Mutating an antibody against a Rhodococcus phosphopantetheine-binding protein

The surface this antibody came to cover was a patch of helices and loops, mixing charged, polar and hydrophobic side chains, on a phosphopantetheine-binding protein from Rhodococcus sp. BP22.

The target, possibly one domain of that protein: PELGRKSEFRSPETVQQQKIADVFTELLDGRRIGIDESFFDLGGNSLVATRLVARVNAELGTGLRVLDLFEAPTIEELALRAESSEARGVRPVLGVVERPSVIPLS

The starting antibody Fv: VH: QVQLQESGPGLVKPSETLSLTCTVSGGSLRGARWSWIRQPPGKGLEWIGYILYRGYTNYNPSLKSRVTISVDTAKNQFSLNLNSVTAADTAVYYCARQPGRSRRSRGYSLPFDVWGQGTPVTVSS VL: DIVMTQSPLSLPVTPGEPASMSCRSSQSDPLLRLLLKPDWYLQKPGQSPQLLIYLTSNRASGVSDRFSGSGSGTNFTLKISRVEAEDVGVYYCMQNLEGPPTFGPGTKVDIK

A model of the two together, with the target as the first chain:
Amino acid sequence: PELGRKSEFRSPETVQQQKIADVFTELLDGRRIGIDESFFDLGGNSLVATRLVARVNAELGTGLRVLDLFEAPTIEELALRAESSEARGVRPVLGVVERPSVIPLS
Amino acid sequence: QVQLQESGPGLVKPSETLSLTCTVSGGSLRGARWSWIRQPPGKGLEWIGYILYRGYTNYNPSLKSRVTISVDTAKNQFSLNLNSVTAADTAVYYCARQPGRSRRSRGYSLPFDVWGQGTPVTVSS
Amino acid sequence: DIVMTQSPLSLPVTPGEPASMSCRSSQSDPLLRLLLKPDWYLQKPGQSPQLLIYLTSNRASGVSDRFSGSGSGTNFTLKISRVEAEDVGVYYCMQNLEGPPTFGPGTKVDIK
């Protein structure tokens, strides 16, 4: 019998979310994290948080701060913050952009 | 309205396993951290670890090699096993809840907002 | 592990008077100091701990406005504006920012 609807595991929906998810997984000992699950509820701590922010900034060319992770502790929330912080980050070196799994609006 | 109640033997022999259960009433196990915390006689509080509804655990490094926390969702319970006990493990053992995220808490640490009444455990021959 | 210290360890009080106690963290990282927001718990004689203040300054549901918390960095204060007999017990501060959650040794408040 169904006692109530279980939350579904939510996978990354964008390339940016996937990159952040990979960093989360690496720093949480290989555990896969849904994009709506909090870093701090799943074994994250403040020391690991500083490493996460540095790694995400390096991967995405963004200027996130540790405060941003405390205010936006899920992959989907942090991805939105990362978009806003691109103006503060070091511009990425021109490179090949991987094709997204979702076809762009055309 | 959430209430927590510890149960289990009050006396455990050295080298054996201490086993306690916390029964949760008035609420679901979902969306919160469920902790064990102990207090030796006349001393302060020591966090042992927590478990999430889905089974993820996080333990105090000082106890990690001896601790297992588990959850029984059908009974709305979570349990503590502490292996190879000694007199140093004599304490009152509490279960406690950390609530889910709120607007104010976001990623910041969540308090232990509900505690059981505590169960004294003595380790003695 | 982050060490929380509290002073005084014993605080004799007179009903009707204000009381104040402090809590300090051994946190050394300048950025993490800015994020530290400890909680405060009261353990009345013979009882379980109960939450008083969370995230430095927020009163828990049902806690009298006689209690207030403040502080930043590594130094934090709990104040009682007018002590009542029911305030007797041990007051613990706790950090849950880095490593395992750790409690201070407590400030024991007694009526003198």

All structures and binding changes were computed, not measured in the lab. A script chose each round's mutations and applied them to the baseline, the best design so far. Antibody residues are marked HC (heavy chain) or LC (light chain) and numbered sequentially along each chain; unmarked residues are the target's.

Round 1 tried HC Ser105Arg in CDR-H3, under which predicted binding was better. The starting antibody could not be placed reliably and the arginine held no consistent contact, so the gain went unexplained. This became the baseline.

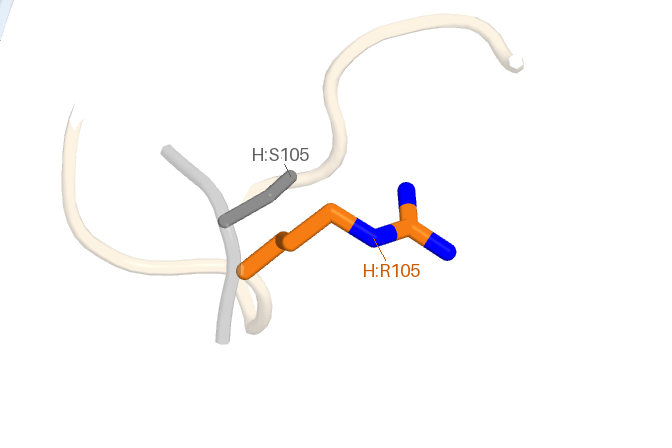
HC Ser105Arg, old side chain gray and new orange, with no target residue (blue in other close-ups) near enough to draw. The close-ups each come from a single predicted structure, whose polar contacts are dashed; the text follows the consensus of the predictions, so the two can differ.

Round 2's variant, HC Gln98Thr with LC Lys37Arg and LC Glu98Asp, was predicted to bind more avidly than the baseline. LC Glu98 in CDR-L3 had grazed Ser46, but none of the replacements touched the target steadily, leaving the cause unclear. All three were kept.

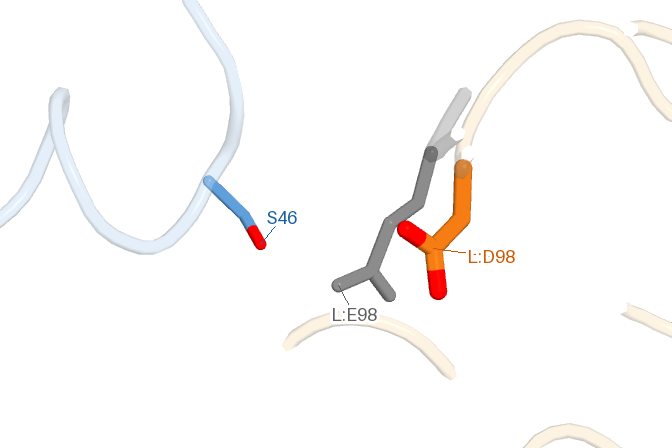
LC Glu98Asp beside target Ser46.

In round 3, HC Tyr53His in CDR-H2 left predicted affinity about level. The tyrosine had rested on Ser7, whereas histidine only brushed Glu8. HC Arg30 gained a salt bridge to Glu8 while HC Tyr56 came off Asp41, perhaps an even trade. The baseline stood.

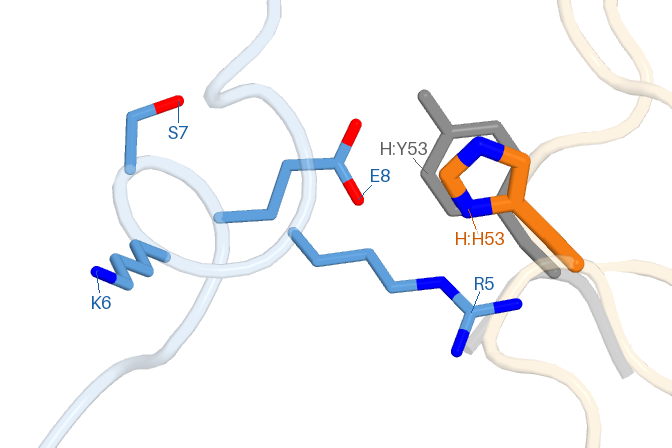
HC Tyr53His with target Ser7 and Glu8.

Under round 4's HC Ala32Tyr in CDR-H1, modelled binding improved. Neither residue had a steady partner, but the antibody shifted: LC Leu35 met Leu67 and LC Asp98 hydrogen-bonded to the Ser46 backbone, while HC Arg101 left Pro73 and Glu77. The larger ring probably acted indirectly, and it was carried forward.

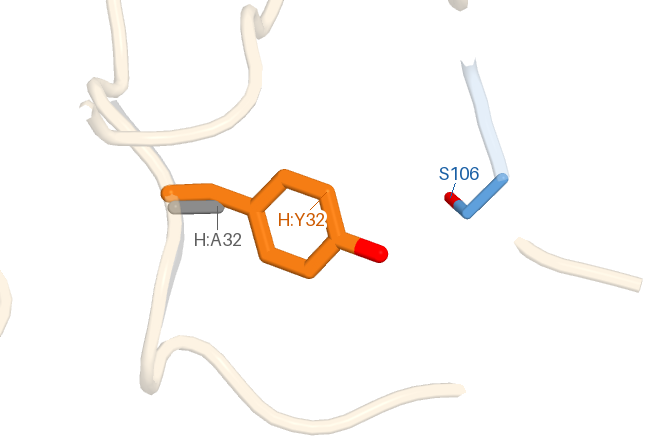
HC Ala32Tyr with target Ser106, the old antibody overlaid on the new pose.

Round 5's variant, HC Leu52Arg, HC Tyr56Arg and LC Tyr54Trp, was expected to bind far less avidly. HC Arg52 still lay against Asp41. HC Arg56, replacing a ring that leaned on Arg31 and Leu42, kept Leu42, bonded to the Arg31 and Arg32 backbones and paired with Glu37. The LC framework position made no steady contact either way. However, the antibody moved, separating HC Arg54 from Phe9 and Glu37, and LC Leu31 from Val66. Those losses may have outweighed the new bonds, and the set was dropped.

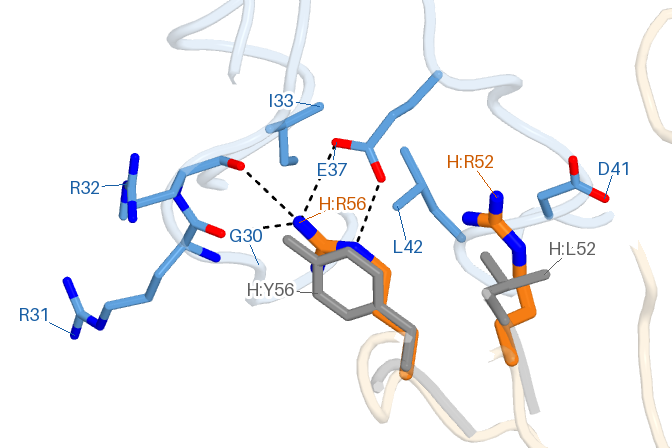
HC Tyr56Arg and HC Leu52Arg with target Arg31, Arg32, Glu37, Asp41 and Leu42.

In round 6, HC Arg33Tyr, HC Tyr50Arg and HC Ser102Gly brought a large predicted affinity loss and were discarded. HC Arg33 had formed a salt bridge with Asp41 and bonded to the Phe40 backbone, HC Tyr50 had bonded to the Asp41 backbone, and HC Ser102 had skimmed Pro73. The variant had no reliable placement, plausibly because this polar network was dismantled.

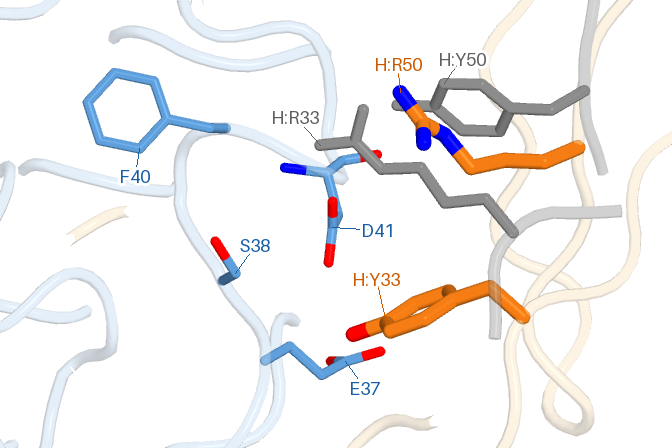
HC Arg33Tyr and HC Tyr50Arg with target Phe40 and Asp41.

Under round 7's HC Tyr32His, HC Arg101Leu and HC Arg105Gln, computed binding was far worse. HC Arg101 had lain against Phe40 and bonded through its backbone to Asp41; leucine sat on Ser38 instead. The other two positions had no steady contacts before or after. The pose changed, costing LC Asp98 its bond to the Ser46 backbone. No single mutation could be blamed, and none was kept.

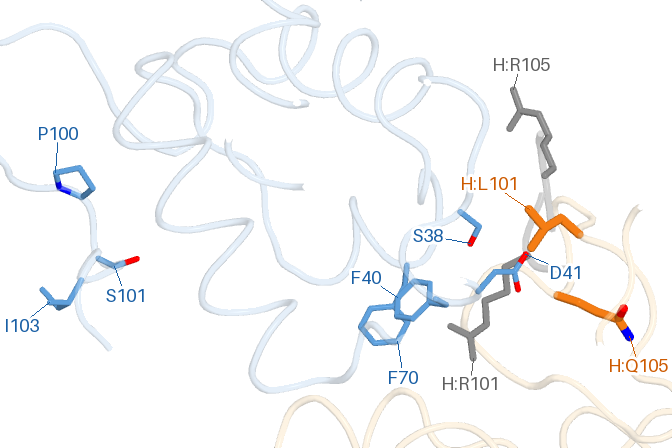
HC Arg101Leu and HC Arg105Gln with target Ser38, Phe40, Asp41 and Phe70.

Round 8's LC Arg37Lys variant, a reversal in CDR-L1, was predicted to bind about as well as the baseline. Neither side chain engaged the target consistently, though HC Arg54 lost Phe9. The arginine stayed, but had probably contributed little in round 2.

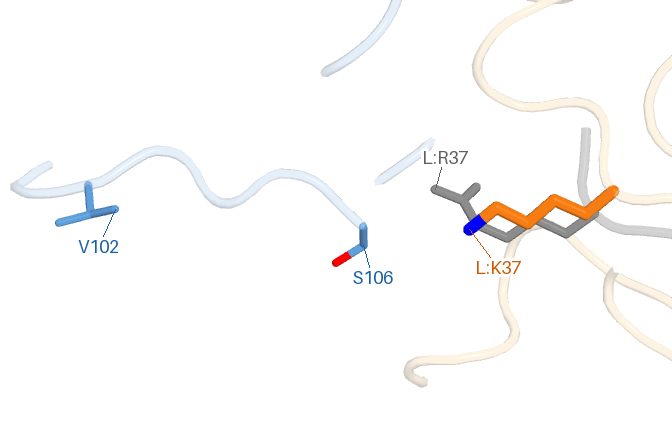
LC Arg37Lys with target Val102 and Ser106.

Round 9 tested HC Arg30Trp in CDR-H1, giving roughly equal predicted affinity. A salt bridge to Glu8 gave way to packing against Lys6 and Ser7, and HC Arg54 bonded to the Ser7 backbone. This spot seemed to accept either chemistry, and the baseline was retained.

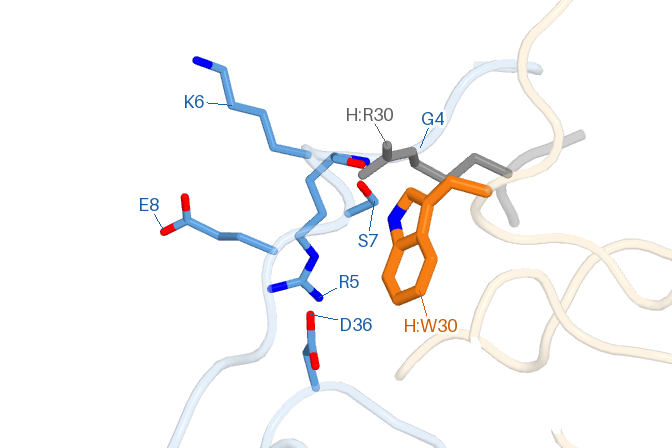
HC Arg30Trp with target Lys6, Ser7 and Glu8.

Under HC Gly107Leu in round 10, predicted binding was essentially unaffected. Like the glycine, this CDR-H3 leucine found no lasting partner, so its hydrophobic bulk apparently added nothing. It was not adopted.

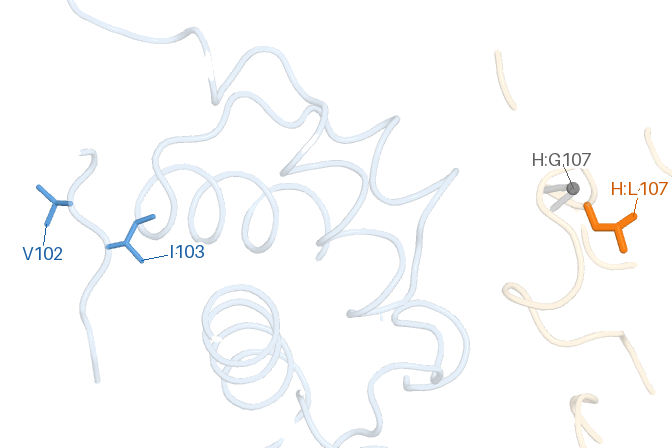
HC Gly107Leu with target Val102 and Ile103.

Round 11's variant, HC Gly107Thr, HC Tyr108Phe and LC Asp98Lys, was expected to bind far less avidly and was set aside. It had no convincing docked position. HC Gly107 had lacked steady contacts, but HC Tyr108 had nestled against Phe70 and Glu71, hydrogen-bonding to the latter, and LC Asp98 had bonded to the backbone and side chain of Ser46. Phenylalanine lacks the hydroxyl and lysine's charged amine cannot accept hydrogen bonds, so either could have hurt.

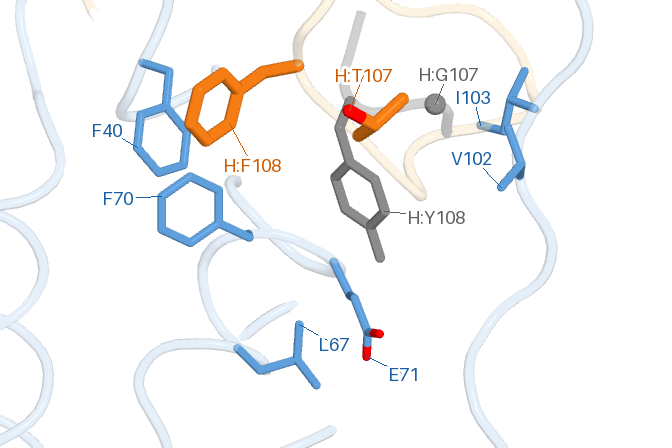
HC Tyr108Phe and HC Gly107Thr overlaid on the earlier pose, with target Phe70 and Glu71.

In round 12, HC Gly107Pro and HC Ser109Gly produced a predicted affinity gain. Unlike glycine, the proline settled against Phe70 and Glu71, while HC position 109 remained unengaged. HC Arg30 also reached Lys6, HC Ser102 met Ser38, and LC Leu31 met Phe70. Since leucine had not helped, loop shape may have mattered more than hydrophobicity, though either mutation could have altered it. Both joined the baseline.

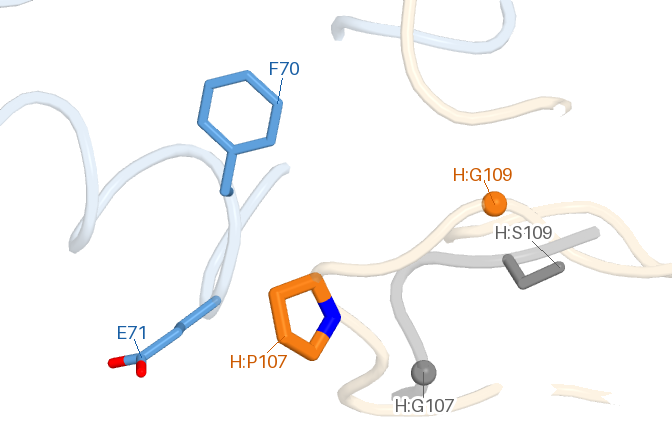
HC Gly107Pro and HC Ser109Gly with target Phe70 and Glu71, the old antibody overlaid on the new pose.

Under round 13's HC Arg54Lys and HC Tyr108Pro, modelled binding was better, and both were kept. HC Arg54 had contacted Glu8 and Phe9 and paired with Glu37; lysine merely brushed the two glutamates. HC Tyr108 by now had no steady contact, and proline just grazed Phe70. The benefit may have come from rearranging CDR-H3: HC Arg101 traded Phe40 for Pro73 and a bond to the Phe70 backbone, and HC Ser102 swapped packing against Ser38 for a bond to its backbone, although HC Pro107 left Phe70.

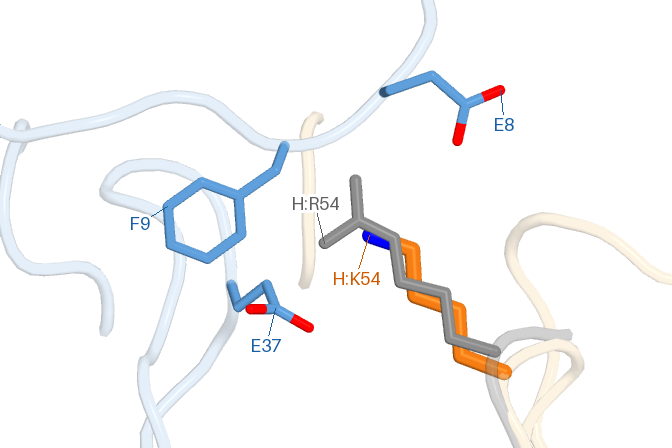
HC Arg54Lys with target Glu8, Phe9 and Glu37.

Round 14's variant, HC Ser102Leu, LC Leu31Ile and LC Asp98Leu, was predicted to bind far less avidly. It could not be docked with confidence and was rejected. HC Ser102 had bonded to Ser38 and Asp41, and LC Asp98 to Ser46, polar roles that leucine side chains cannot fill. Isoleucine's different branching might also have disturbed the fit LC Leu31 had against Val66 and Leu67.

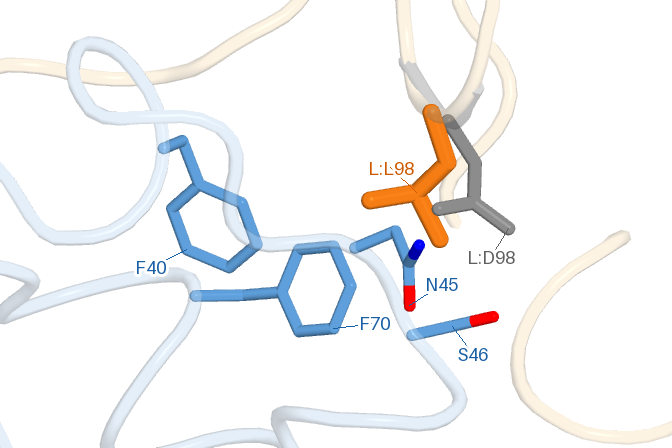
LC Asp98Leu overlaid on the earlier pose, with target Asn45 and Ser46.

In round 15, HC Arg33Glu alone led to a large predicted affinity loss, with no dependable pose. It removed the arginine that gripped Asp41 and the Phe40 backbone, and presumably set one negative charge against another. This suggested that losing the same arginine had contributed in round 6. The baseline held.

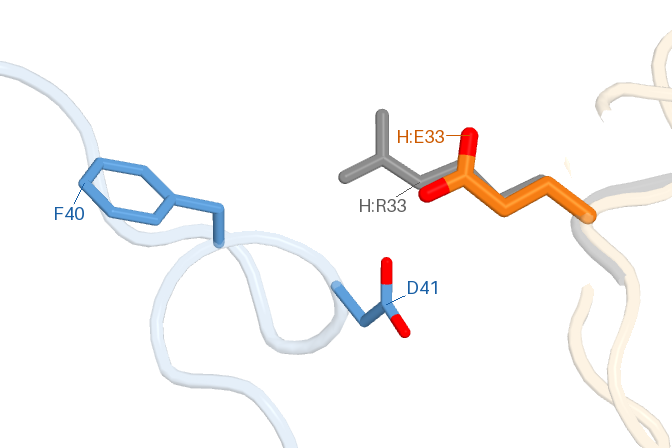
HC Arg33Glu overlaid on the earlier pose, with target Phe40 and Asp41.

Under round 16's HC Leu52Tyr in CDR-H2, computed binding was worse. Tyrosine kept leucine's packing against Asp41, added a hydrogen bond to it and touched Leu42. Yet the antibody shifted and LC Leu32 lost Ser46, suggesting that the bulkier ring compromised the wider fit. Leucine stayed.

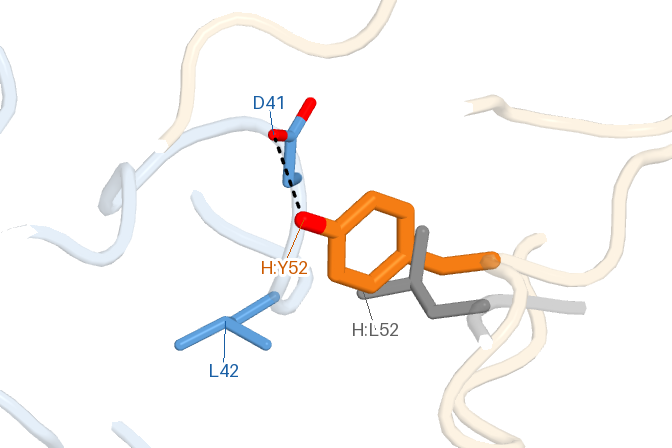
HC Leu52Tyr with target Asp41 and Leu42.

The best design was therefore round 13's, predicted to bind far better than the start. It carried Ala32Tyr, Arg54Lys, Gln98Thr, Ser105Arg, Gly107Pro, Tyr108Pro and Ser109Gly on HC, and Lys37Arg and Glu98Asp on LC.

Its sequence: VH: QVQLQESGPGLVKPSETLSLTCTVSGGSLRGYRWSWIRQPPGKGLEWIGYILYKGYTNYNPSLKSRVTISVDTAKNQFSLNLNSVTAADTAVYYCARTPGRSRRRRPPGLPFDVWGQGTPVTVSS VL: DIVMTQSPLSLPVTPGEPASMSCRSSQSDPLLRLLLRPDWYLQKPGQSPQLLIYLTSNRASGVSDRFSGSGSGTNFTLKISRVEAEDVGVYYCMQNLDGPPTFGPGTKVDIK

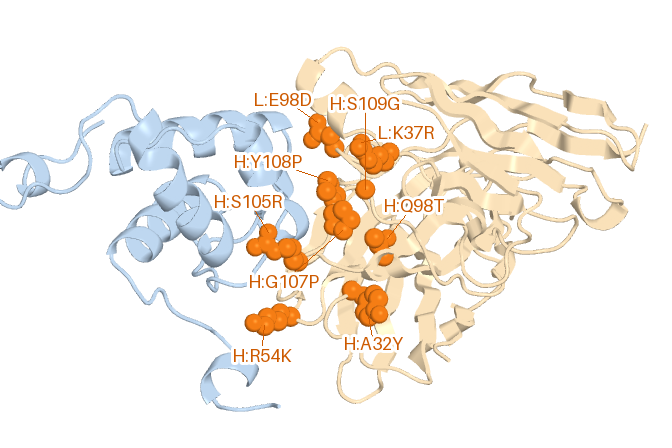
The final complex, target pale blue and antibody pale orange, with side chains changed from the start as orange spheres.

Overall, the predictions favored a polar clamp around Asp41: a positive HC Arg33, hydrogen-bonding HC Tyr50 and HC Ser102, and a modestly sized HC Leu52, with aromatic HC Tyr56 against nearby Leu42. They also favored a short hydrogen-bond acceptor, LC Asp98, at Ser46, while LC leucines 31, 32, 35 and 97 covered the hydrophobic patch of Val66, Leu67 and Phe70. The preferred CDR-H3 had prolines at HC 107 and 108, with HC Arg101 reaching the Phe70 backbone and HC Arg105 pairing with Glu77, albeit near the like-charged Arg81. The predictions argued against an acid at HC 33, a bulkier residue at HC 52 and, from combined mutations only, replacing HC Arg101 or removing the hydrogen-bonding groups of HC Ser102 and LC Asp98.